# What Flavodoxin Asks of a Nanobody

The target is flavodoxin, from Bacteroidia.

The target's sequence: MSNTAIIYGSTTGNTENVANQLAGLLNADLFDASTKPTEALIKYDNLILGTSTWGAGDLQDDWEDFISEIDNANLSEKVVGLFGLGDGCNNGDTFVGGMAQIYNVVKDSDCKIVGSVDIESYEFEESDAVVDGKFIGLALDEENQGDLSEERINKWVEQISKELK

The starting nanobody, numbered straight along its chain: QVQLVESGGGLVQAGGSLRLSCAASGYLFKAYNMGWFRQAPGKEREGVAAMIAATDRTLYADSVKGRFTISRDKGKNTVYLQMDSLKPEDTATYYCAALGGRVRVDRVKQWGQGTQVTVSS

Here is the predicted structure of the unmutated complex.
């Protein structure tokens, strides 16, 4: 049993593909948010939470059902990493807003949020996931910058591996 | 399944003050930006103020800057709009909203039912 759980919400498969890549690189156990994996919130020291962004910057549907479990969970002393998929050209004013919504629920908990990412190489208009000049997690744009995803994922994994328990 | 409940509207004389409250569900209050809109009779609904959930940064319409203050109480899952130096042109139905972005109608995930504010001269 790994010390790391990845919980992801994916409608079209892109977020699931990213979650699988991360799981291989981090040796993590995978959980689909649609299964409401509340046991993972208890049993793992490291949580990696990932979502796509839909509509007006909204969470993926399965995450909307699961987000209240995150809000109710005791995340004290856990390490939390976030990842999110967005579309900087078509939804550039709400870029990776789903990831921001997860952040907003966990940021007031006693957990340690890790894995902030520089925004320099990204193209978007506005993002609520930018705090203190950085993304609060791994942002990916498969539609417009898919050629950068492998590099972004590998760099992020290297960075957060030093922070995970 | 999200509920937003506004309160605190009423009749007030020009120059007076009023404080609106909006109670929200816990995850809604945390996950989304919270904002206030208003709609006067025969006019389009317009943004008034918002608070960005991640940073607590506040945004205001130019017409209310310096007079209105948005704030929140995380313990009560409540967002407030303090309205000072009220003018007759502030008369409108005020709506609490959960937002996926900035104070734009097309970025509203969920609306409250509205509370009437009437400012007499």

Every structure and every effect described here is computed, each effect resting on how a structure prediction model rates the interface, and nothing has been measured.

## 1. Tyr27 to Arg with Tyr32 to Thr

We begin with the starting design as the running best and change two tyrosines in the binder's CDR1. Tyr27 lies against the target's Ile67 and Asp71, while Tyr32 hydrogen-bonds to Glu64 and rests on Gln101. With both mutations made, is the design predicted to be a weaker or a stronger partner for the target?

Weaker, it appears, so the starting design remains the running best. The model finds no reliable placement for either new side chain. A likely reason is the loss of two aromatic surfaces at once, though the pair can't tell us which loss matters more.

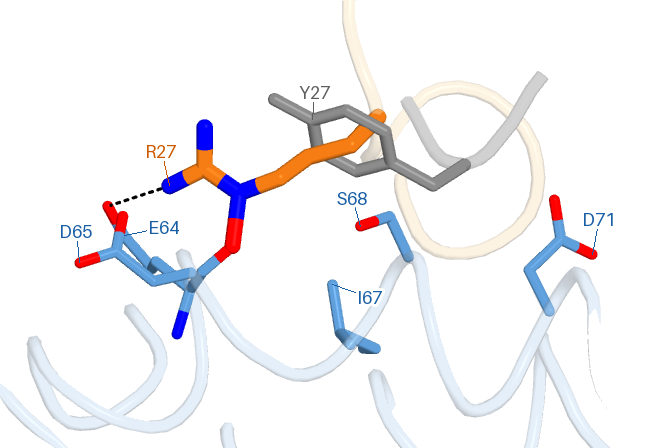
Close-up of Tyr27 to Arg, with the old side chain in gray, the new one in orange and the target's residues, including Ile67 and Asp71, in blue. Throughout, dashed lines are the polar contacts of just the one model drawn; the text goes by what most predictions agree on, which may be fewer bonds.

## 2. Gly100 to Leu

Now consider CDR3. Gly100 of the binder has no side chain to offer and only grazes the target around Ala56, Gly57, Thr94, Gln101 and Asp128. Is the leucine version worth synthesizing if we want tighter predicted binding?

Probably not; predicted binding looks about the same, and the running best stays. Leu100 does find contacts, with Gly57, Asp58 and Gln101, and neighboring Gly101 gains a backbone hydrogen bond to Asp128. But Lys30 loses its packing on Val105 and Arg107 its packing on Thr94, so the gains and losses may roughly cancel.

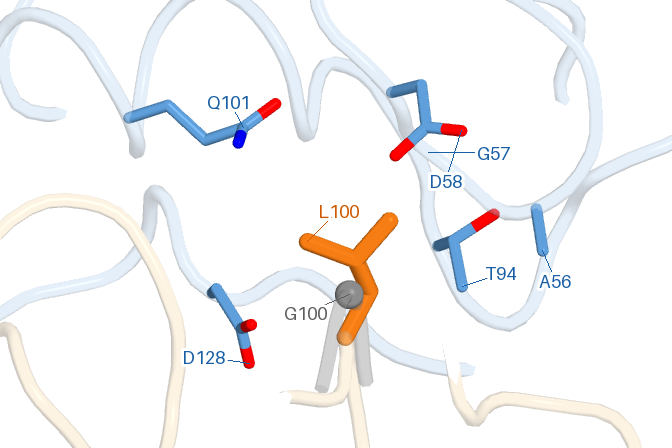
Close-up of Gly100 to Leu beside the target's Gly57, Asp58 and Gln101.

## 3. Tyr32 to Asn with Arg107 to Trp

We return to Tyr32, with its hydrogen bond to Glu64 and its contact with Gln101, and add a CDR3 residue. Arg107 packs against the target's Ala56 and Thr94 and forms a salt bridge with Asp93. Does the design with both mutations lose predicted affinity?

Yes, some affinity is predicted to be lost, and the running best is unchanged. Neither Asn32 nor Trp107 settles into a trustworthy position. Tryptophan carries no charge to pair with Asp93, which may contribute, but asparagine changes at the same time and the two effects stay tangled.

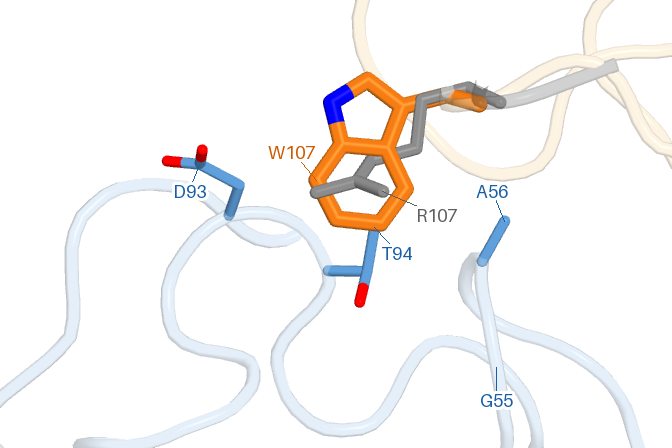
Close-up of Arg107 to Trp near the target's Ala56, Asp93 and Thr94.

## 4. Tyr27 to Phe with Tyr32 to Ala

Suppose we are gentler at one tyrosine and harsher at the other. Phe27 keeps the ring that Tyr27 lays on Ile67 and Asp71, losing only the hydroxyl. Ala32 gives up nearly everything that Tyr32 uses to reach Glu64 and Gln101. Is this design a weaker or a stronger partner, by prediction?

Weaker, it seems, and the running best holds. Again the model is unsure where the new residues sit. Since phenylalanine is the milder change, the missing ring at position 32 is the more natural suspect, but that is only an inference from a pair.

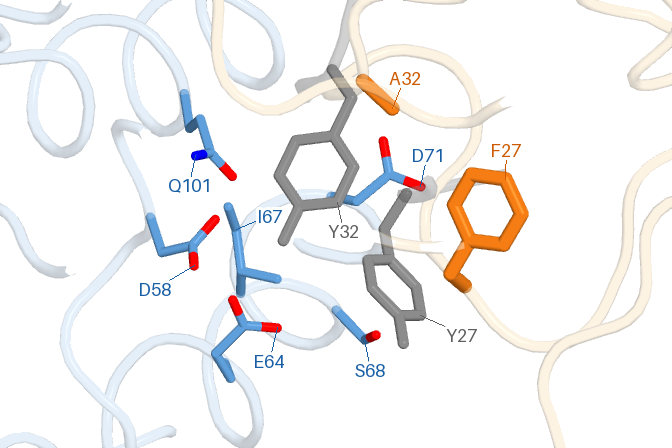
Close-up of Tyr27 to Phe and Tyr32 to Ala, with the target's Glu64, Ile67, Asp71 and Gln101.

## 5. Ala54 to Trp with Arg107 to Lys

What about CDR2? The binder's Ala54 packs on Tyr103, and its backbone hydrogen-bonds to Asn104. We swap this small residue for a very large one, and we replace Arg107, the partner of Asp93, with another positively charged residue. Would this design be worth making for tighter predicted binding?

No, it is predicted to bind worse, and the running best stays. No dependable pose emerges for Trp54 or Lys107. Lysine preserves the positive charge, so the bulk of tryptophan where alanine sat may be the larger problem, though the pair doesn't prove it.

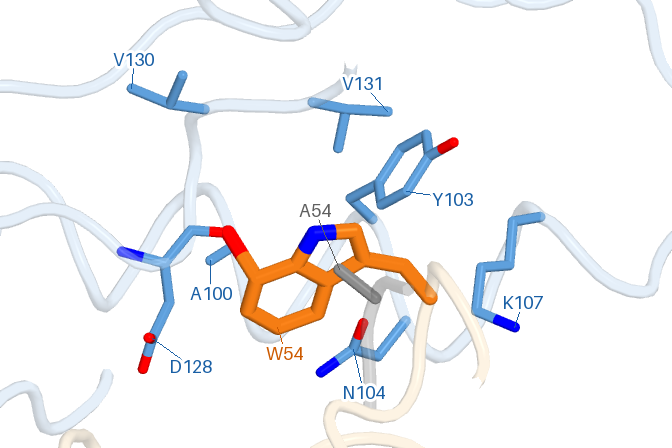
Close-up of Ala54 to Trp, with the target's Tyr103, Asn104 and Val131 among the residues drawn.

## 6. Gly101 to Ser with Arg107 to Ser

Two serines go into CDR3. Gly101 lightly brushes the target's Ala56 and Asp128. Arg107, as before, packs on Ala56 and Thr94 and pairs with Asp93. Does this design lose predicted affinity for the target?

Yes, predicted affinity drops, and we keep the running best. The model can't place either serine with confidence. Serine is short and uncharged, so it can't replace arginine's salt bridge with Asp93; that may be part of the answer, with the share due to Ser101 unknown.

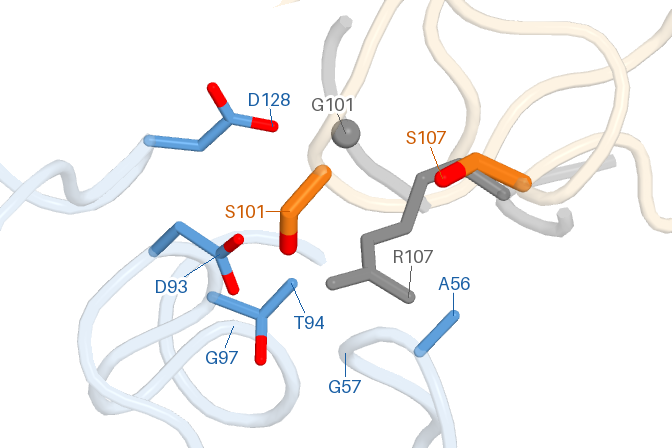
Close-up of Gly101 to Ser and Arg107 to Ser, with the target's Ala56, Asp93 and Asp128.

## 7. Arg57 to Glu

Arg57, in CDR2, has no steady contact with the target at all. If we reverse its charge, is the binder predicted to be a weaker or a stronger partner?

Stronger, by prediction, and this design becomes the running best. Yet Glu57 makes no steady contact either, and the only listed change is that Lys30 loses its packing on Val105. The contacts don't explain the gain, and it is best to leave it at that.

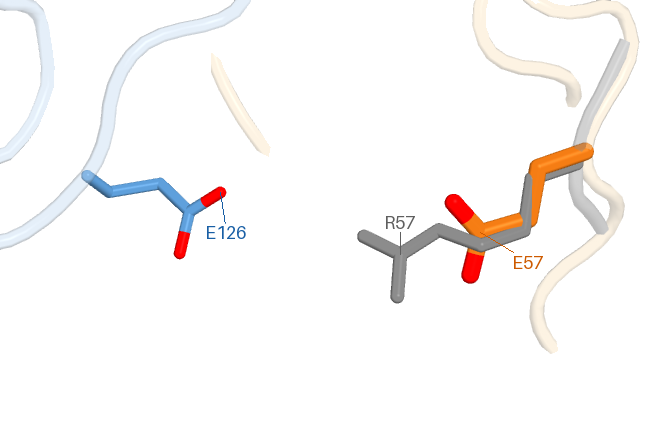
Close-up of Arg57 to Glu, with the target's Glu126.

## 8. Gly100 to Val

With Glu57 in place, we revisit Gly100, which still only skims the target. Leucine made little predicted difference here in the original background. Is valine worth synthesizing if the goal is tighter predicted binding?

Yes, likely worth it: predicted binding improves, and the design with Glu57 and Val100 is the new running best. Val100 itself still only skims the surface. Around it, Gly101 gains a backbone hydrogen bond to Asp128, and Lys109 moves its salt bridge from Glu64 to Asp58 while hydrogen-bonding to the backbone of Ala56. Tyr32 loses its hydrogen bond to Glu64, and Arg102 its salt bridge with Asp128. This is a rearrangement more than a clear gain, so the cause remains open.

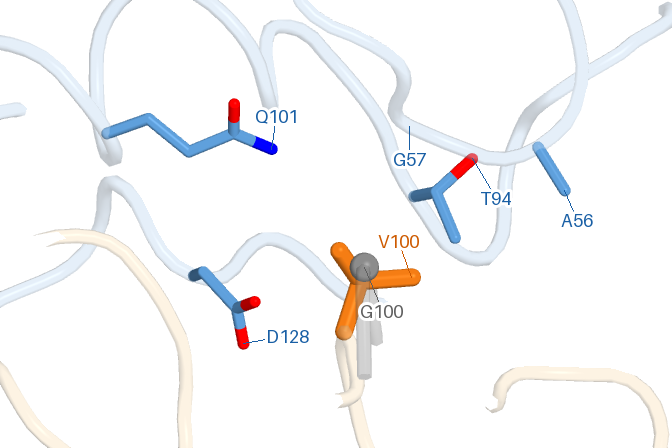
Close-up of Gly100 to Val, with the target's Ala56, Gly57, Gln101 and Asp128.

## 9. Gly101 to Ala with Arg107 to Ala

In the running best, the backbone of Gly101 hydrogen-bonds to Asp128, and Arg107 packs on Ala56 and pairs with Asp93. We turn both residues into alanine. Does the design lose predicted affinity?

It does, and the running best is kept. Ala101 now only grazes Thr94 and Asp128, and Ala107 touches nothing steadily. Tyr32 picks up a hydrogen bond and packing with Asp58, and Val100 packs on Ala56, but Lys109 drops its bond to that residue's backbone. The new contacts probably don't make up for the missing salt bridge to Asp93, although both mutations may contribute.

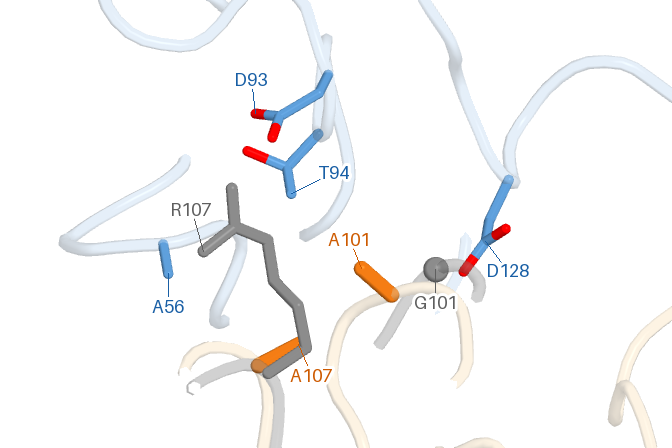
Close-up of Gly101 to Ala and Arg107 to Ala, with the target's Ala56, Asp93 and Asp128.

## 10. Tyr27 to Met with Ala54 to Arg

Tyr27 now packs on Ile67, and Ala54 still sits on Tyr103 with its backbone bonded to Asn104. Methionine keeps position 27 greasy but removes the ring; arginine makes position 54 long and charged. Is the result predicted to be a weaker or a stronger partner?

Much weaker, the prediction says, and the running best stands. Neither new side chain has a pose we can trust. Arginine's size and charge suit a spot beside Lys107 poorly, which may be one reason, but methionine's part can't be separated.

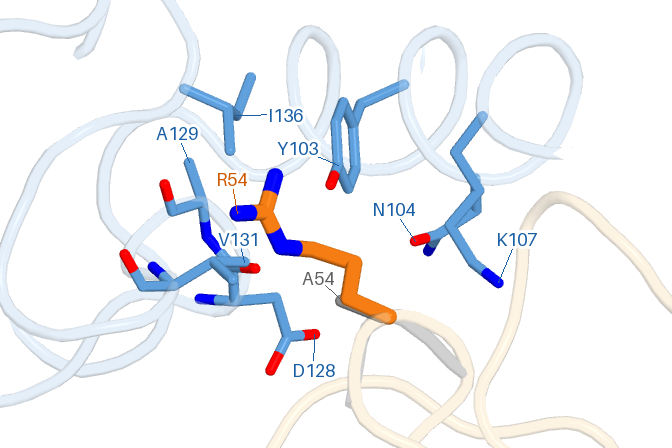
Close-up of Ala54 to Arg, laid onto the earlier design's pose, with the target's Tyr103, Asn104 and Lys107.

## 11. Lys30 to Ile with Arg102 to Lys

Next come two positive residues. Lys30, in CDR1, packs on Asp71 and Val105 and forms a salt bridge with Asp71. Arg102, in CDR3, forms one with Glu126. Isoleucine discards the first charge, while lysine keeps the second. Should we synthesize this design in search of tighter predicted binding?

No, it is predicted to bind far worse, and the running best remains. The model commits to no pose for either replacement. Isoleucine can't form a salt bridge with Asp71, a plausible cause, but the change at position 102 leaves room for doubt.

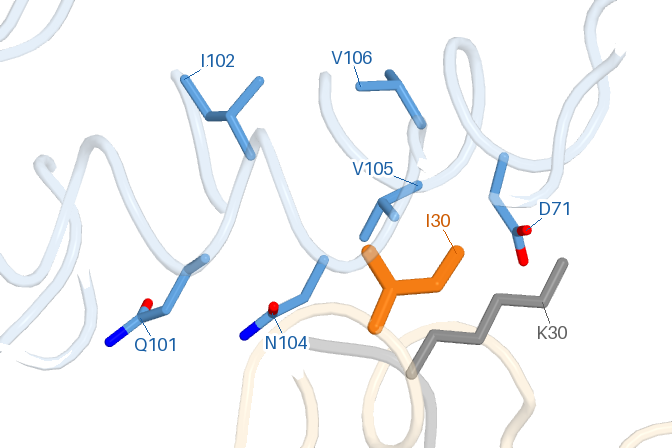
Close-up of Lys30 to Ile, laid onto the earlier design's pose, with the target's Asp71, Asn104 and Val105.

## 12. Tyr32 to Phe with Leu99 to Gly

By now Tyr32 has lost its bond to Glu64 and simply packs on Gln101. Leu99, in CDR3, has no steady contact. We remove the tyrosine's hydroxyl and the leucine's whole side chain. Does the design lose predicted affinity?

No, it is predicted to gain some, and it becomes the running best, now carrying Phe32, Glu57, Gly99 and Val100. Phe32 still packs on Gln101, and Gly99 still touches nothing steadily. Keeping the ring probably preserves what position 32 contributes, but the contacts don't show where the improvement comes from, or which mutation brings it.

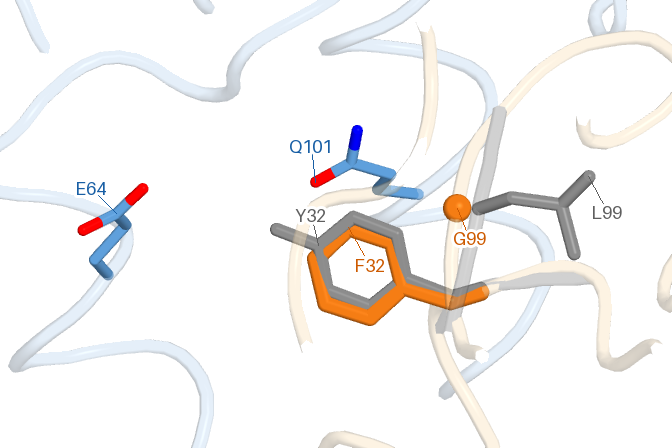
Close-up of Tyr32 to Phe and Leu99 to Gly, with the target's Glu64 and Gln101.

## 13. Tyr27 to Trp with Gly101 to Phe

Can larger aromatics do more? Tyr27 packs on Ile67, and the backbone of Gly101 bonds to Asp128. We enlarge both residues. Is this predicted to be a weaker or a stronger partner?

Much weaker, it appears, so the running best is unchanged. Notice that contacts increase: Trp27 reaches Ile67, Ser68 and Asp71, Phe101 packs on Asp93, Glu126 and Asp128, and Lys109 pairs with Glu64. However, the backbone bond at position 101 is gone, and Arg107 leaves Thr94. A bulky, greasy ring among acidic residues is a poor match, which may outweigh the added contact.

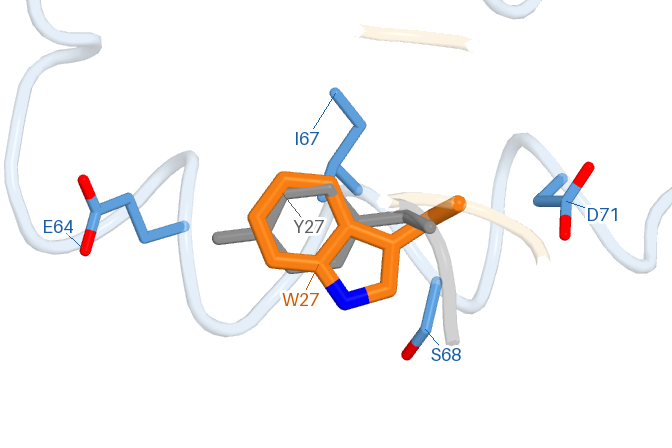
Close-up of Tyr27 to Trp, with the target's Ile67, Ser68 and Asp71.

## 14. Lys30 to Glu

Lys30 gets a test by itself. It packs on Asp71 and Val105 and holds a salt bridge with Asp71. What if its charge is reversed: is the design worth making?

No, predicted binding is far worse, and we keep the running best. Glu30 has no dependable pose. The likely reason is simple: a negative side chain facing Asp71 meets repulsion where there was attraction.

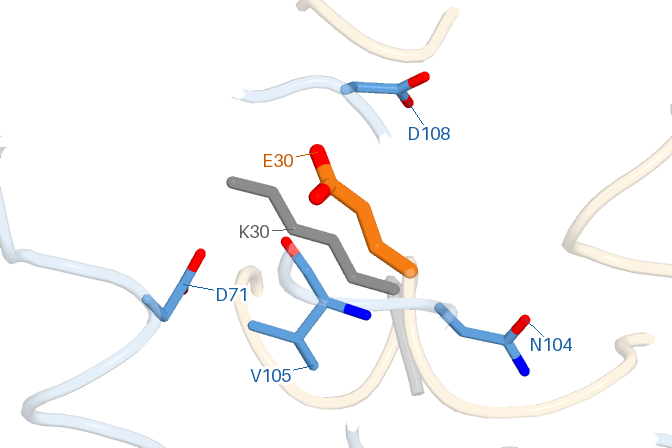
Close-up of Lys30 to Glu, laid onto the earlier design's pose, with the target's Asp71, Val105 and Asp108.

## 15. Ala54 to Val

Ala54 also gets its own test, and a small one. It packs on Tyr103, with its backbone bonded to Asn104, and valine adds only a little bulk. Does predicted affinity suffer?

Yes, a large loss is predicted, and the running best stays. Val54 packs on Tyr103 and Val131, but the backbone bond to Asn104 disappears, and Arg107 loses its packing on Thr94. The extra bulk probably costs the close fit that alanine allows.

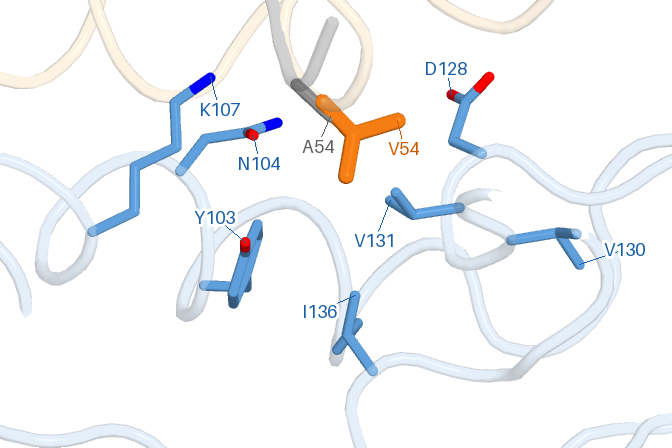
Close-up of Ala54 to Val, with the target's Tyr103, Asn104 and Val131.

## 16. Gly101 to Leu

And Gly101 alone? Its contribution is a backbone hydrogen bond to Asp128. Does leucine make the binder a weaker or a stronger partner, by prediction?

Much weaker, it appears, and the running best holds. Leu101 packs on Asp93 and Glu126, Lys109 pairs with Glu64, and Leu28 gains contact with Asp71 and Val105. In exchange, the backbone bond vanishes, Tyr27 leaves Ile67 and Arg107 leaves Thr94. A greasy side chain against acidic residues is probably a bad trade for that bond.

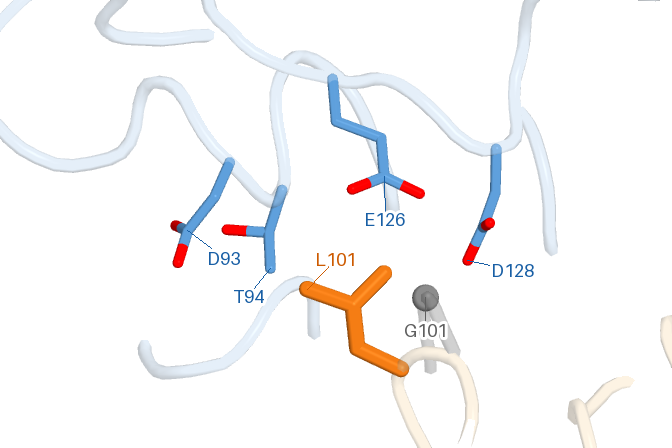
Close-up of Gly101 to Leu, with the target's Asp93, Glu126 and Asp128.

## 17. Ala31 to Ile

Back in CDR1, Ala31 offers a backbone hydrogen bond to Asn104. Is the bulkier isoleucine worth synthesizing for tighter predicted binding?

No, it is predicted to bind worse, and the running best is retained. Ile31 packs on Gln101, but the bond to Asn104 is lost, as are Phe32's packing on Gln101, Lys30's on Val105 and Arg107's on Thr94. The added bulk seems to disturb its neighbors.

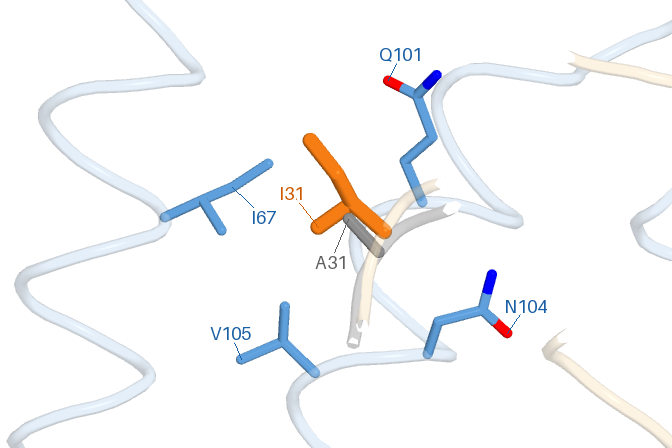
Close-up of Ala31 to Ile, with the target's Gln101, Asn104 and Val105.

## The overall best design

The overall best is therefore the design from the twelfth trial, with Tyr32 to Phe, Arg57 to Glu, Leu99 to Gly and Gly100 to Val. It is predicted to be far better than the start, though confidence in its modelled interface is only moderate.

The final sequence: QVQLVESGGGLVQAGGSLRLSCAASGYLFKAFNMGWFRQAPGKEREGVAAMIAATDETLYADSVKGRFTISRDKGKNTVYLQMDSLKPEDTATYYCAAGVGRVRVDRVKQWGQGTQVTVSS

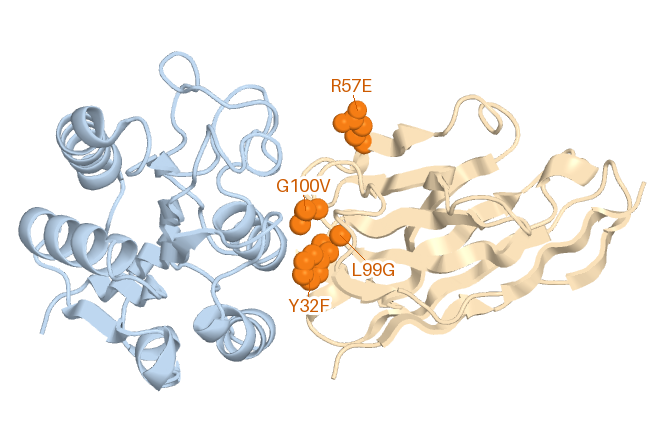
The whole final complex, with the target in pale blue, the binder in pale orange and the side chains that differ from the start as orange spheres.

## What this target wants from a binder

The predictions favor positive charge facing the target's acidic residues. Lys30 should stay positive opposite Asp71, since glutamate alone is predicted to be very costly. Arg107 looks valuable beside Asp93: every replacement loses in the predictions, even lysine, though always alongside a second mutation. Arg102 opposite Glu126 was changed only once, also in a pair.

They favor an aromatic ring at position 32, where phenylalanine serves and threonine, asparagine and alanine do not, again in pairs. Tyrosine is the safest choice at position 27, with the same caution.

They favor small residues where the binder's backbone meets the target: Ala31 and Ala54 at Asn104, and Gly101 at Asp128. Added bulk is predicted to lose at each, even when it brings new contacts. Position 100 accepts valine, and glutamate is predicted to help at position 57 for reasons the contacts don't reveal.

What should we avoid, then? The predictions warn against negative charge near Asp71, greasy bulk among Asp93, Glu126 and Asp128, and the assumption that more contact means a better binder.